# Minibinder variants against a mono/diheme cytochrome c family protein

The target was a mono/diheme cytochrome c family protein from Alphaproteobacteria.

Target sequence: MRLALALALVAGPALGEGLLPYEDAERVAEGRALYAENCASCHGADLEGEPDWQTPDAEGYLPAPPHDETGHTWHHPDPLLVRIVTEGTEAIVGGDYRSTMIGFGDILSEEEILNVLAYIKSTWPDEIRKMHDEMNARASGG

Starting binder sequence: MEILEYFPEEFREFLKQFSEEEQMVIIARYFPDGGGAGEVAKKISPEEYQRLLEKFNEFEDEKYGPYQ

This is the structural model for those sequences.
């Protein structure tokens, strides 16, 4: 018996639209506050990223990228985005890969991480959200 | 890497032309988390780094054009 039933109960229309509740105004508002508190210092209050984010710094690290449509956040399916925020990319990639962004799994609950990502997605142009929704449908086997 | 299964088939095919170290540099540029390939990036000459970025930008232009 799979636990997927419990997830389906929580994510009603999200099966066709991914995991992020970007149309739920209350969850988006919670995500906005969490974004301001935990993410904006690096990714920008307007999701614009750090200056020169495409150029490595003196230590070889890329600065924090935008989370708006000019960055690469919308290029990834929801399960990967959740893992990146929860675990951090060092844990996911392994080896010599290093990142300045920590995993937030010990700081934010899974629901809070979903709300942060929902807020981010809620800011994207409609066409970008549509493309991202279509990608999520294919990634989930839809 | 397990993470590759989350990437589009086109991106996985694009990566095959590069060494593992080069792939990490490209993946760091592609990820939404800032940083990533620091120590690996130091091993690659500035000219090779620029070449990798140009190849990746060409890939992105082709795939995402108006929205990159």
């Amino acid at each position: 018996m799979r636990l997927a039933l419990a997830l389906a109960l929580v994510a009603g229309p999200a099966l066709g639209e991914g995991l992020l509740p970007y149309e739920d105004a209350e969850r988006v508002a919670e995500g906005r506050a969490l974004y301001a508190e935990n993410c904006a210092s690096c990714h920008g209050a307007d999701l614009e990223g750090e200056p020169d984010w495409q150029t490595p710094d003196a230590e070889g690290y890329l600065p924090a990228p935008p989370h708006d449509e000019t960055g690469h956040t919308w290029h990834h399916p929801d399960p990967l985005l959740v893992r990146i925020v929860t675990e951090g990319t060092e844990a996911i990639v392994g080896g010599d890969y290093r990142s300045t962004m920590i995993g937030f799994g010990d700081i934010l609950s899974e629901e809070e991480i979903l709300n942060v990502l929902a807020y981010i997605k809620s800011t994207w142009p409609d066409e970008i959200r549509k493309m991202h929704d279509e990608m999520n449908a294919r990634a989930s086997g839809g | 890497m397990e993470i590759l299964e989350y990437f589009p088939e086109e991106f996985r095919e694009f990566l095959k032309q590069f060494s593992e170290e080069e792939q990490m540099v490209i993946i760091a540029r592609y990820f939404p988390d800032g940083g990533g390939a620091g120590e690996v990036a130091k091993k690659i000459s500035p000219e090779e780094y620029q070449r990798l970025l140009e190849k990746f930008n060409e890939f992105e232009d082709e795939k995402y054009g108006p929205y990159q």

All structures and binding effects described here, however reasonable they seem, were computed rather than measured.

## F31L

The F31L design outperformed the starting binder in silico by a wide margin and became the incumbent. In a binder loop, Phe31 had lain against target Ile84, Thr89, Val93 and Tyr97, whereas leucine touched only Thr89. Nearby, binder Asp33 gained a hydrogen bond to target Tyr97 and binder Gly34 paired its backbone with target Met101, although binder Gly36 lost its bond to target Arg98. A smaller hydrophobic side chain may have let the loop settle more comfortably.

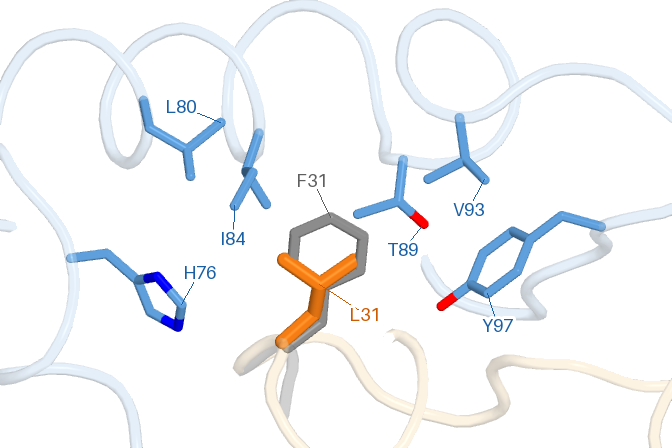
F31L near target Ile84, Thr89, Val93 and Tyr97, with the old side chain in gray, the new one in orange and target residues in blue. The close-ups each come from a single predicted structure, whose polar contacts are dashed; the text follows the consensus of the predictions, so the two can differ.

## Y49L

Y49L came out about level with the incumbent and was not kept. Tyr49, in the binder's fifth helix, had rested on target Pro56 and hydrogen-bonded to the backbone of target Gln54. Leucine preserved the proline contact, while binder Arg29 picked up a bond to the Gln54 backbone, possibly making up for the missing hydroxyl.

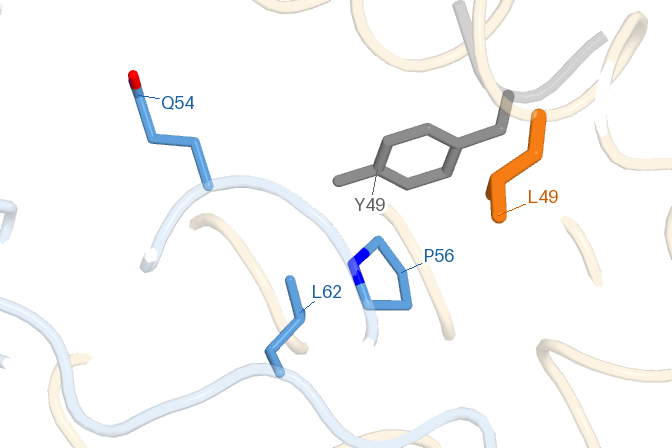
Y49L beside target Gln54, Pro56 and Leu62.

## E60K

The calculation neither favored nor disfavored E60K, so the incumbent stayed. Glu60, also in the binder's fifth helix, had formed a hydrogen bond with target His72, and lysine lay against the same histidine without that bond. Tolerance of a charge reversal suggested that neither the negative charge nor the bond was essential in this background.

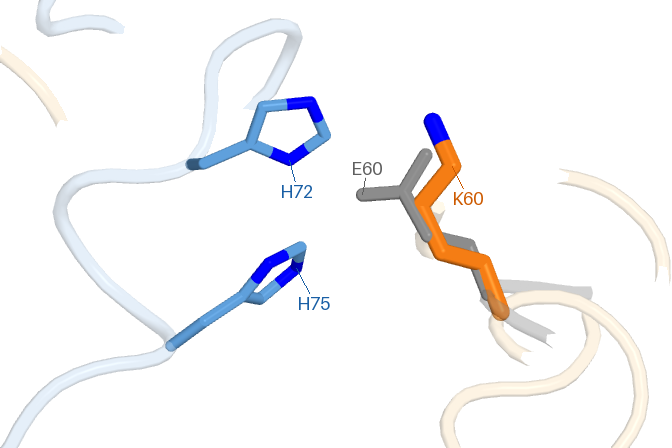
E60K with target His72 and His75.

## G36E

G36E was strongly disfavored by the calculation and was discarded. Binder Gly36, in a glycine-rich loop, had made a backbone hydrogen bond with target Leu62. The variant could not be placed reliably on the target, so its contacts were unknown. Glycine allows close approach and backbone angles that are difficult for other residues, and the loop may have needed either property.

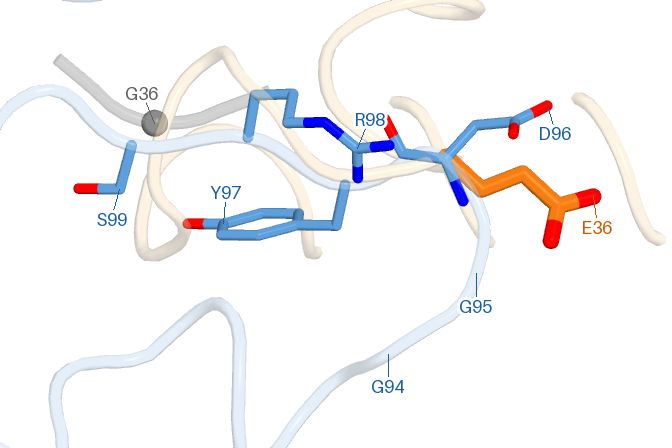
G36E laid onto the earlier design's pose, near target Asp96, Tyr97, Arg98 and Ser99.

## F7A, G35D and E60D

Together, F7A, G35D and E60D fell far below the incumbent in silico, and none was retained. Binder Phe7 had grazed target His76 and Leu80, while alanine made no lasting contact. Asp35 kept the binder loop's backbone bond to target Leu62 and added side-chain bonds to target Ser99 and Thr100. Binder Asp60 bonded to target His75 as well as His72.

However, binder Asp33 lost its hold on target Thr89. A disturbed loop could have outweighed the new bonds, but the effect could not be assigned to any one mutation.

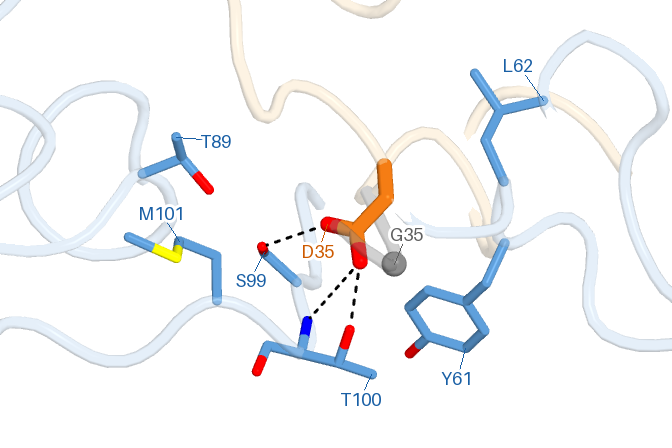
G35D among target Leu62, Ser99, Thr100 and Met101.

## I3L, Y30V and Y67F

The design carrying I3L, Y30V and Y67F underperformed in silico and was set aside. In the binder's first helix, Leu3 met target Leu80, Ile92 and Val93, just as isoleucine had. In the third helix, Val30 kept the backbone bond to target His76 but lost the tyrosine's packing against His75 and His76. Near the binder's C-terminus, Phe67 reached target Trp74 and Glu127 in addition to Ile128. These mixed changes did not single out a cause.

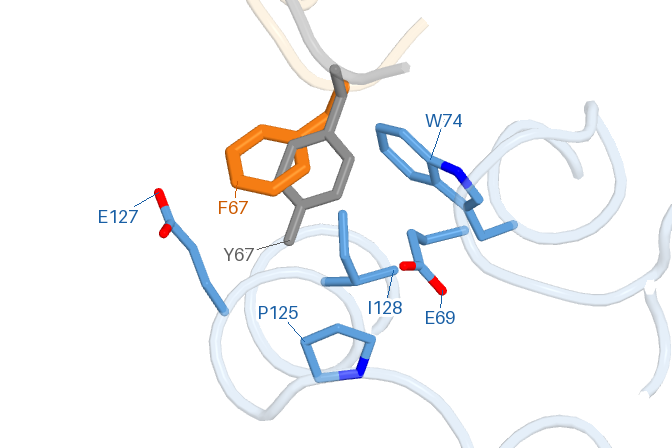
Y67F near target Trp74, Glu127 and Ile128.

## A28Y

The calculation disfavored A28Y, and alanine was retained. This position in the binder's third helix touched target Tyr97 with either side chain. With tyrosine, binder Gly38 lost its backbone bond to target Gly60, binder Val40 left target Asp96, and binder Lys42 lost its salt bridge to target Glu59. The bulky ring probably displaced the loop and the helix that followed it.

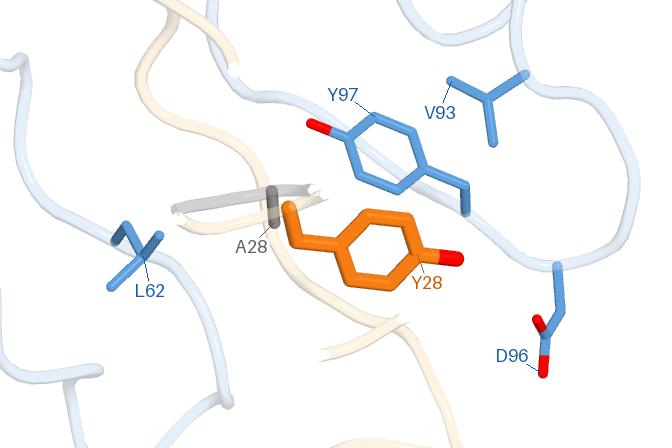
A28Y with target Val93, Asp96 and Tyr97.

## R29M

R29M was strongly favored by the calculation and joined F31L in the new incumbent. Arg29, in the binder's third helix, had lain against target Trp53 and Gln54, with a backbone hydrogen bond to His72. Methionine only brushed target Leu62 and His72, but binder Leu53 now reached target Gln54, and binder Glu60 gained a bond to target His75. A neutral, flexible side chain may have avoided the cost of partly burying a charge while making room for the fifth helix.

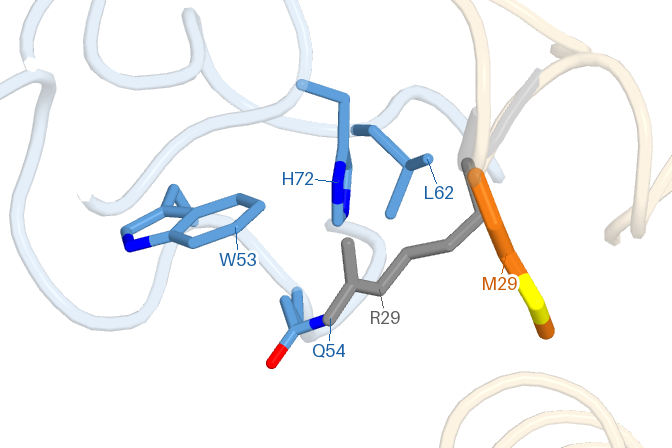
R29M among target Trp53, Gln54, Leu62 and His72.

## F7Y

On its own, F7Y underperformed the incumbent in silico and was not adopted. Phe7, in the loop after the binder's first helix, had touched target His76. Tyrosine kept that contact, added a hydrogen bond to it and reached target Leu80. Meanwhile, binder Ile3 lost contact with target Val93, and binder Glu60 stopped packing against target His72. Accommodating the hydroxyl may have cost more than its bond returned.

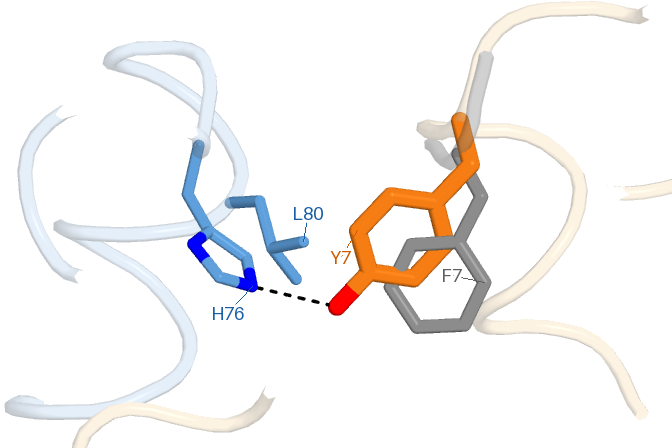
F7Y beside target His76 and Leu80.

## Y67L

Y67L was disfavored by the calculation, leaving the incumbent in place. In the binder's tail, Tyr67 had spread across target Trp74, Glu127, Ile128 and Met131. Leucine retained the hydrophobic partners but no longer reached Glu127. A broad aromatic ring likely covered this patch better than a shorter, branched side chain.

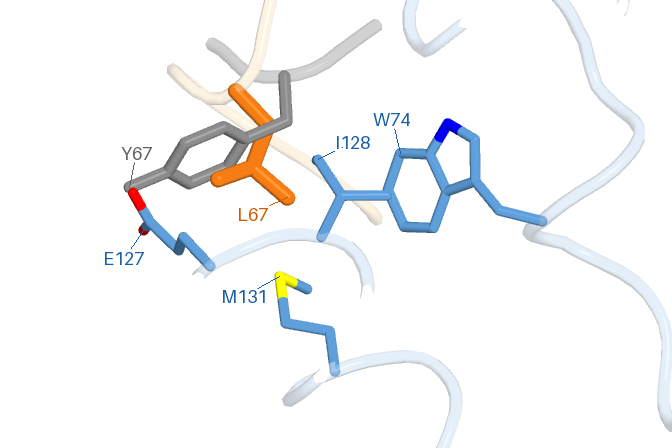
Y67L with target Trp74, Glu127, Ile128 and Met131.

## G35P

With G35P, the design underperformed heavily in silico and was dropped. Binder Gly35 had made backbone bonds to target Leu62 and Thr100. Proline pressed against target Tyr61, Leu62 and Thr100 but lost the Leu62 bond, consistent with its lack of an amide hydrogen. Neighboring binder Gly34 also lost its bonds to target Ser99 and Met101. Added packing was apparently a poor substitute for backbone pairing.

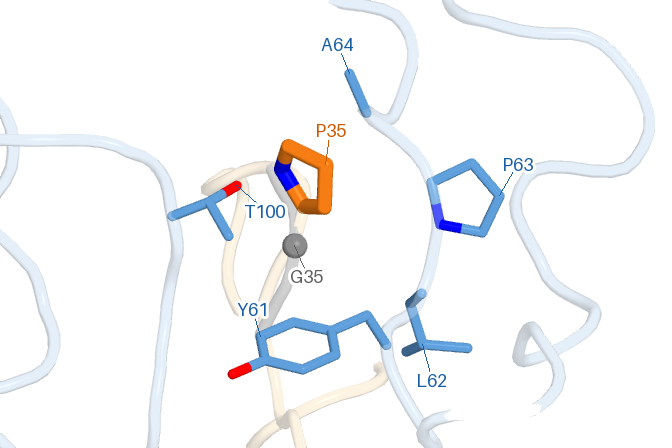
G35P near target Tyr61, Leu62 and Thr100.

## M29N

The calculation disfavored M29N, so methionine stayed. Where binder Met29 had made only glancing contacts, asparagine formed a hydrogen bond to target Gln54 and a backbone bond to target His72. Binder Phe7 lost contact with target His76. Both asparagine and arginine engaged the target more directly than methionine yet ranked below it, suggesting that the site suited a nonpolar residue.

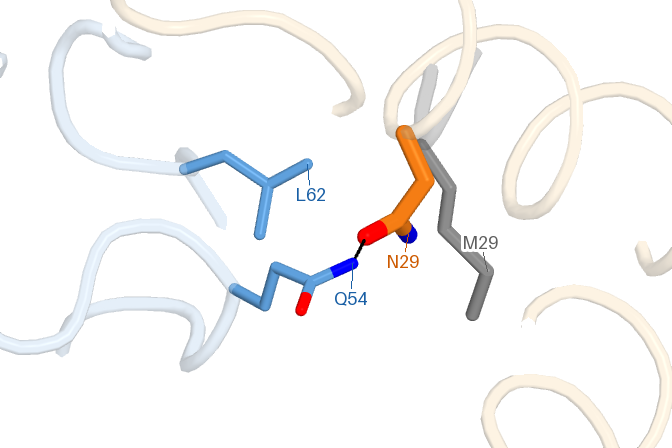
M29N beside target Gln54 and Leu62.

## L31S, K42E and F56W

The combination of L31S, K42E and F56W was strongly disfavored by the calculation and went no further. Binder Leu31 had packed against target Thr89, whereas serine only skimmed Pro65, Thr89 and Tyr97. In the binder's fourth helix, K42E removed the salt bridge to target Glu59 and introduced a like charge with no stable partner. Binder Trp56 rested on target His72 as phenylalanine had. The lost packing and lost charge pairing were both plausible causes, but neither was tested alone.

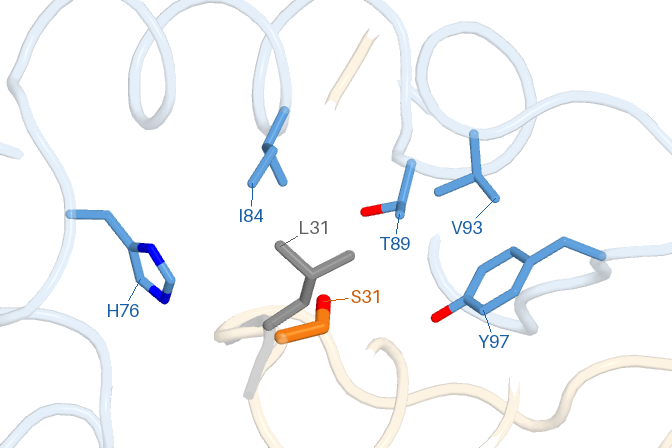
L31S near target Ile84, Thr89, Val93 and Tyr97.

## M1V

M1V underperformed by a large margin in silico and was not kept. The binder's N-terminal methionine had made faint contact with target Val93, and valine sat more firmly against it. Elsewhere, binder Met29 gained a backbone bond to target His72 and binder Phe7 left target His76. These small shifts did not explain so large a drop.

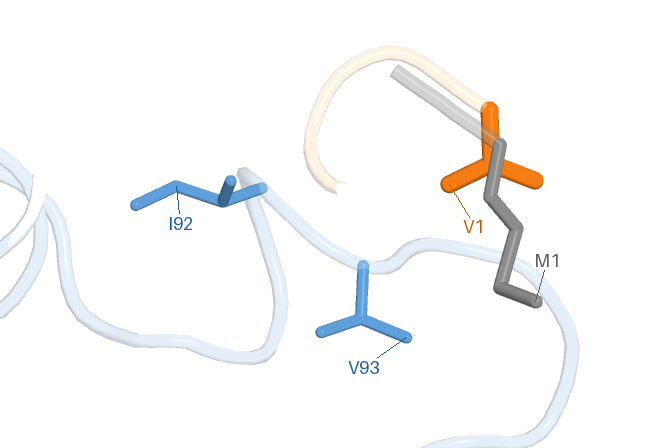
M1V beside target Ile92 and Val93.

## F7Y, Y30S and A41I

The design carrying F7Y, Y30S and A41I outperformed the incumbent in silico and replaced it. Binder Tyr7 touched target His76 as phenylalanine had. Binder Ser30 gave up the ring's packing against target His75 and His76 but kept the backbone bond to His76. In the binder's fourth helix, Ala41 had met only target Gly60, while isoleucine also reached Pro56 and Leu62.

Binder Leu31 additionally contacted target Tyr97, and binder Ala37 gained a backbone bond with target Gly60. Fuller hydrophobic packing around the loop may have helped, but no single mutation could be credited. F7Y had been disfavored alone, and the other two were not tested separately.

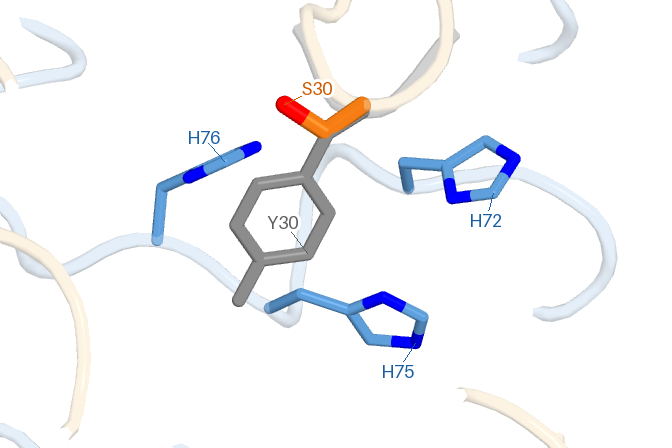
Y30S with target His72, His75 and His76.

## Y64F

Y64F made no appreciable difference in silico, and the incumbent kept its tyrosine. At this position in the binder's fifth helix, both rings lay against target Trp74 and His75. The aromatic surface therefore seemed to supply the contact, with little contribution from the hydroxyl.

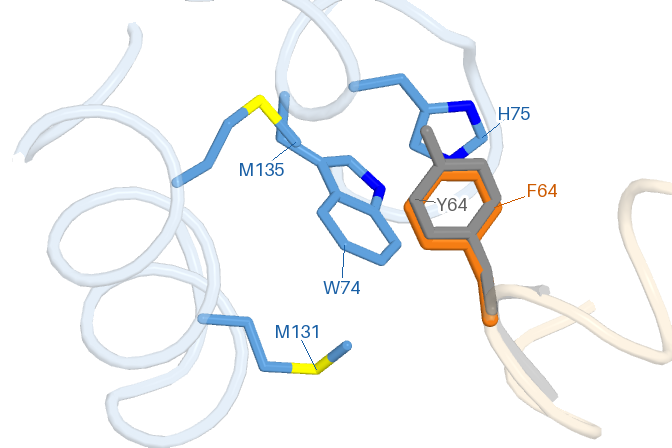
Y64F near target Trp74, His75 and Met131.

## G36F

G36F was disfavored by the calculation and was not carried forward. Phenylalanine packed against target Tyr97, but the glycine's backbone bond to target Leu62 disappeared. So did the bonds from binder Gly34 to target Met101 and from binder Ala37 to target Gly60. Since an acidic and an aromatic replacement had both underperformed, the position probably depended on glycine's small size or flexibility.

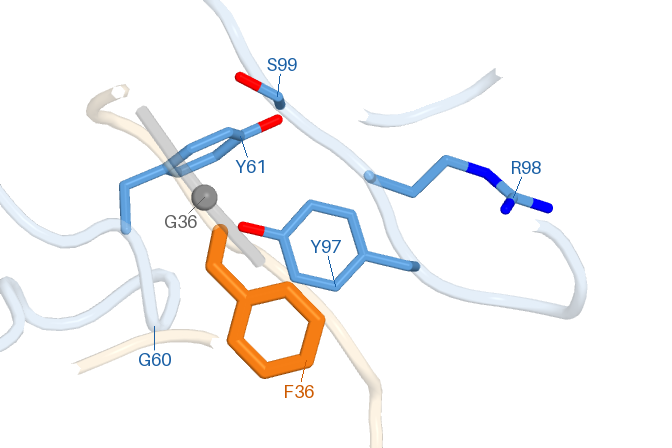
G36F among target Gly60, Tyr61, Tyr97 and Arg98.

## A37F

In silico, A37F underperformed, and the incumbent stood. In the binder loop, Ala37 had bridged the backbones of target Gly60 and Arg98 while touching Tyr97. Phenylalanine kept only the Arg98 bond and lay instead against target Pro56 and Leu62. Binder Ile41 lost its contact with that leucine and binder Lys42 lost its salt bridge to target Glu59, suggesting that the ring competed for space already in use.

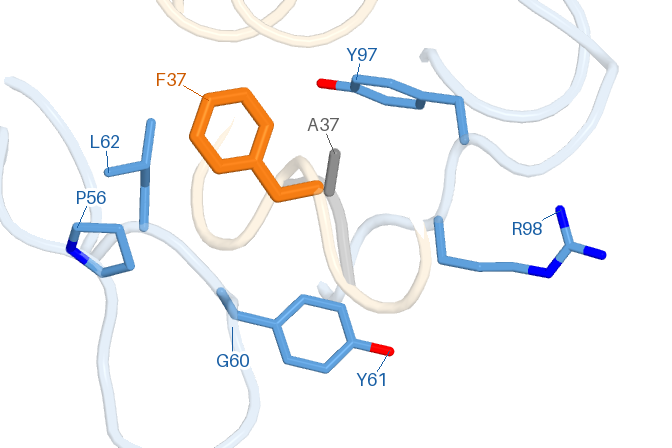
A37F near target Pro56, Gly60, Leu62, Tyr97 and Arg98.

## S30D

The calculation disfavored S30D, and serine was retained. Both residues made the same backbone bond from the binder's third helix to target His76. With aspartate, binder Ala37 lost its bond to target Gly60 and its packing against target Tyr97. An unpaired charge at the interface may have been costly, though the local contacts offered no clear explanation.

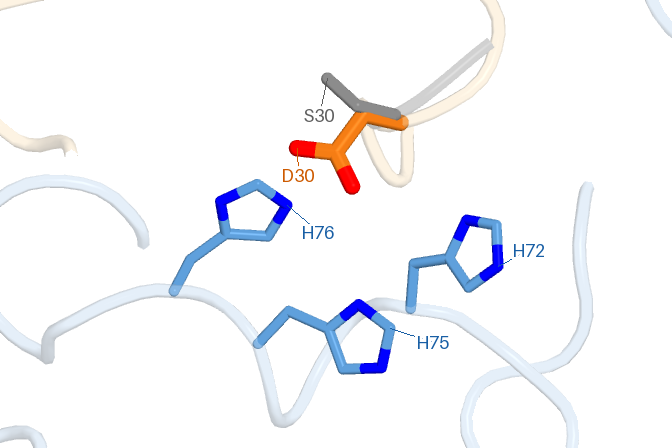
S30D beside target His72, His75 and His76.

## The resulting design and the target's preferences

The best design overall carried F7Y, R29M, Y30S, F31L and A41I. It far outperformed the starting binder in silico, and its interface was predicted with confidence.

Final binder sequence: MEILEYYPEEFREFLKQFSEEEQMVIIAMSLPDGGGAGEVIKKISPEEYQRLLEKFNEFEDEKYGPYQ

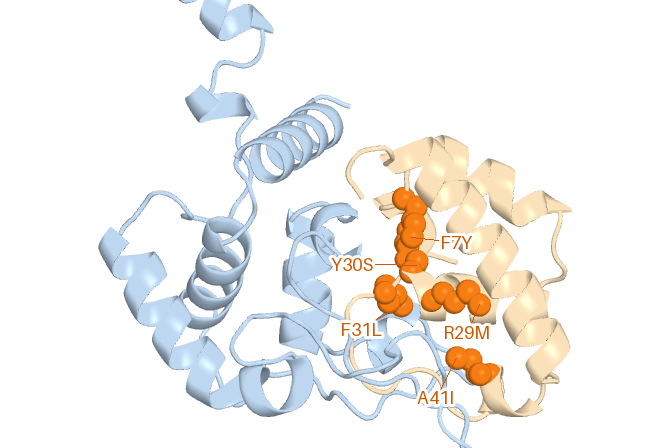
The whole final complex, with the target in pale blue, the binder in pale orange and side chains that differ from the start as orange spheres.

The predictions favored a binder whose loop paired its backbone with target Gly60, Leu62 and the stretch from Arg98 to Met101. That pairing involved binder residues 34 to 38 and fared best with glycine at 35 and 36 and alanine at 37. Just before it, binder Pro32 packed against target Thr73, His76 and Ile84, and binder Asp33 bonded to target Thr89, Tyr97 and Ser99, although neither was varied.

Around the loop, the calculation preferred a small residue at binder position 28 and moderately sized nonpolar ones at 29 and 31, where methionine and leucine gave the largest gains. Tyr7, Ser30 and Ile41 were supported only as a set. Farther out, the modelled interface used binder Ile3 and Tyr6 against target Leu80, binder Lys42 opposite target Glu59, an aromatic ring at binder position 64 against target Trp74 and His75, and binder Tyr67 against target Ile128. Binder positions 49 and 60 tolerated leucine and lysine, respectively.

The predictions argued against bulk, charge or proline in the glycine-rich stretch, a large ring at 28, arginine or asparagine at 29, aspartate at 30, leucine at 67 and, for unclear reasons, valine at 1. New side-chain contacts were generally disfavored when they came at the expense of the loop's backbone pairing.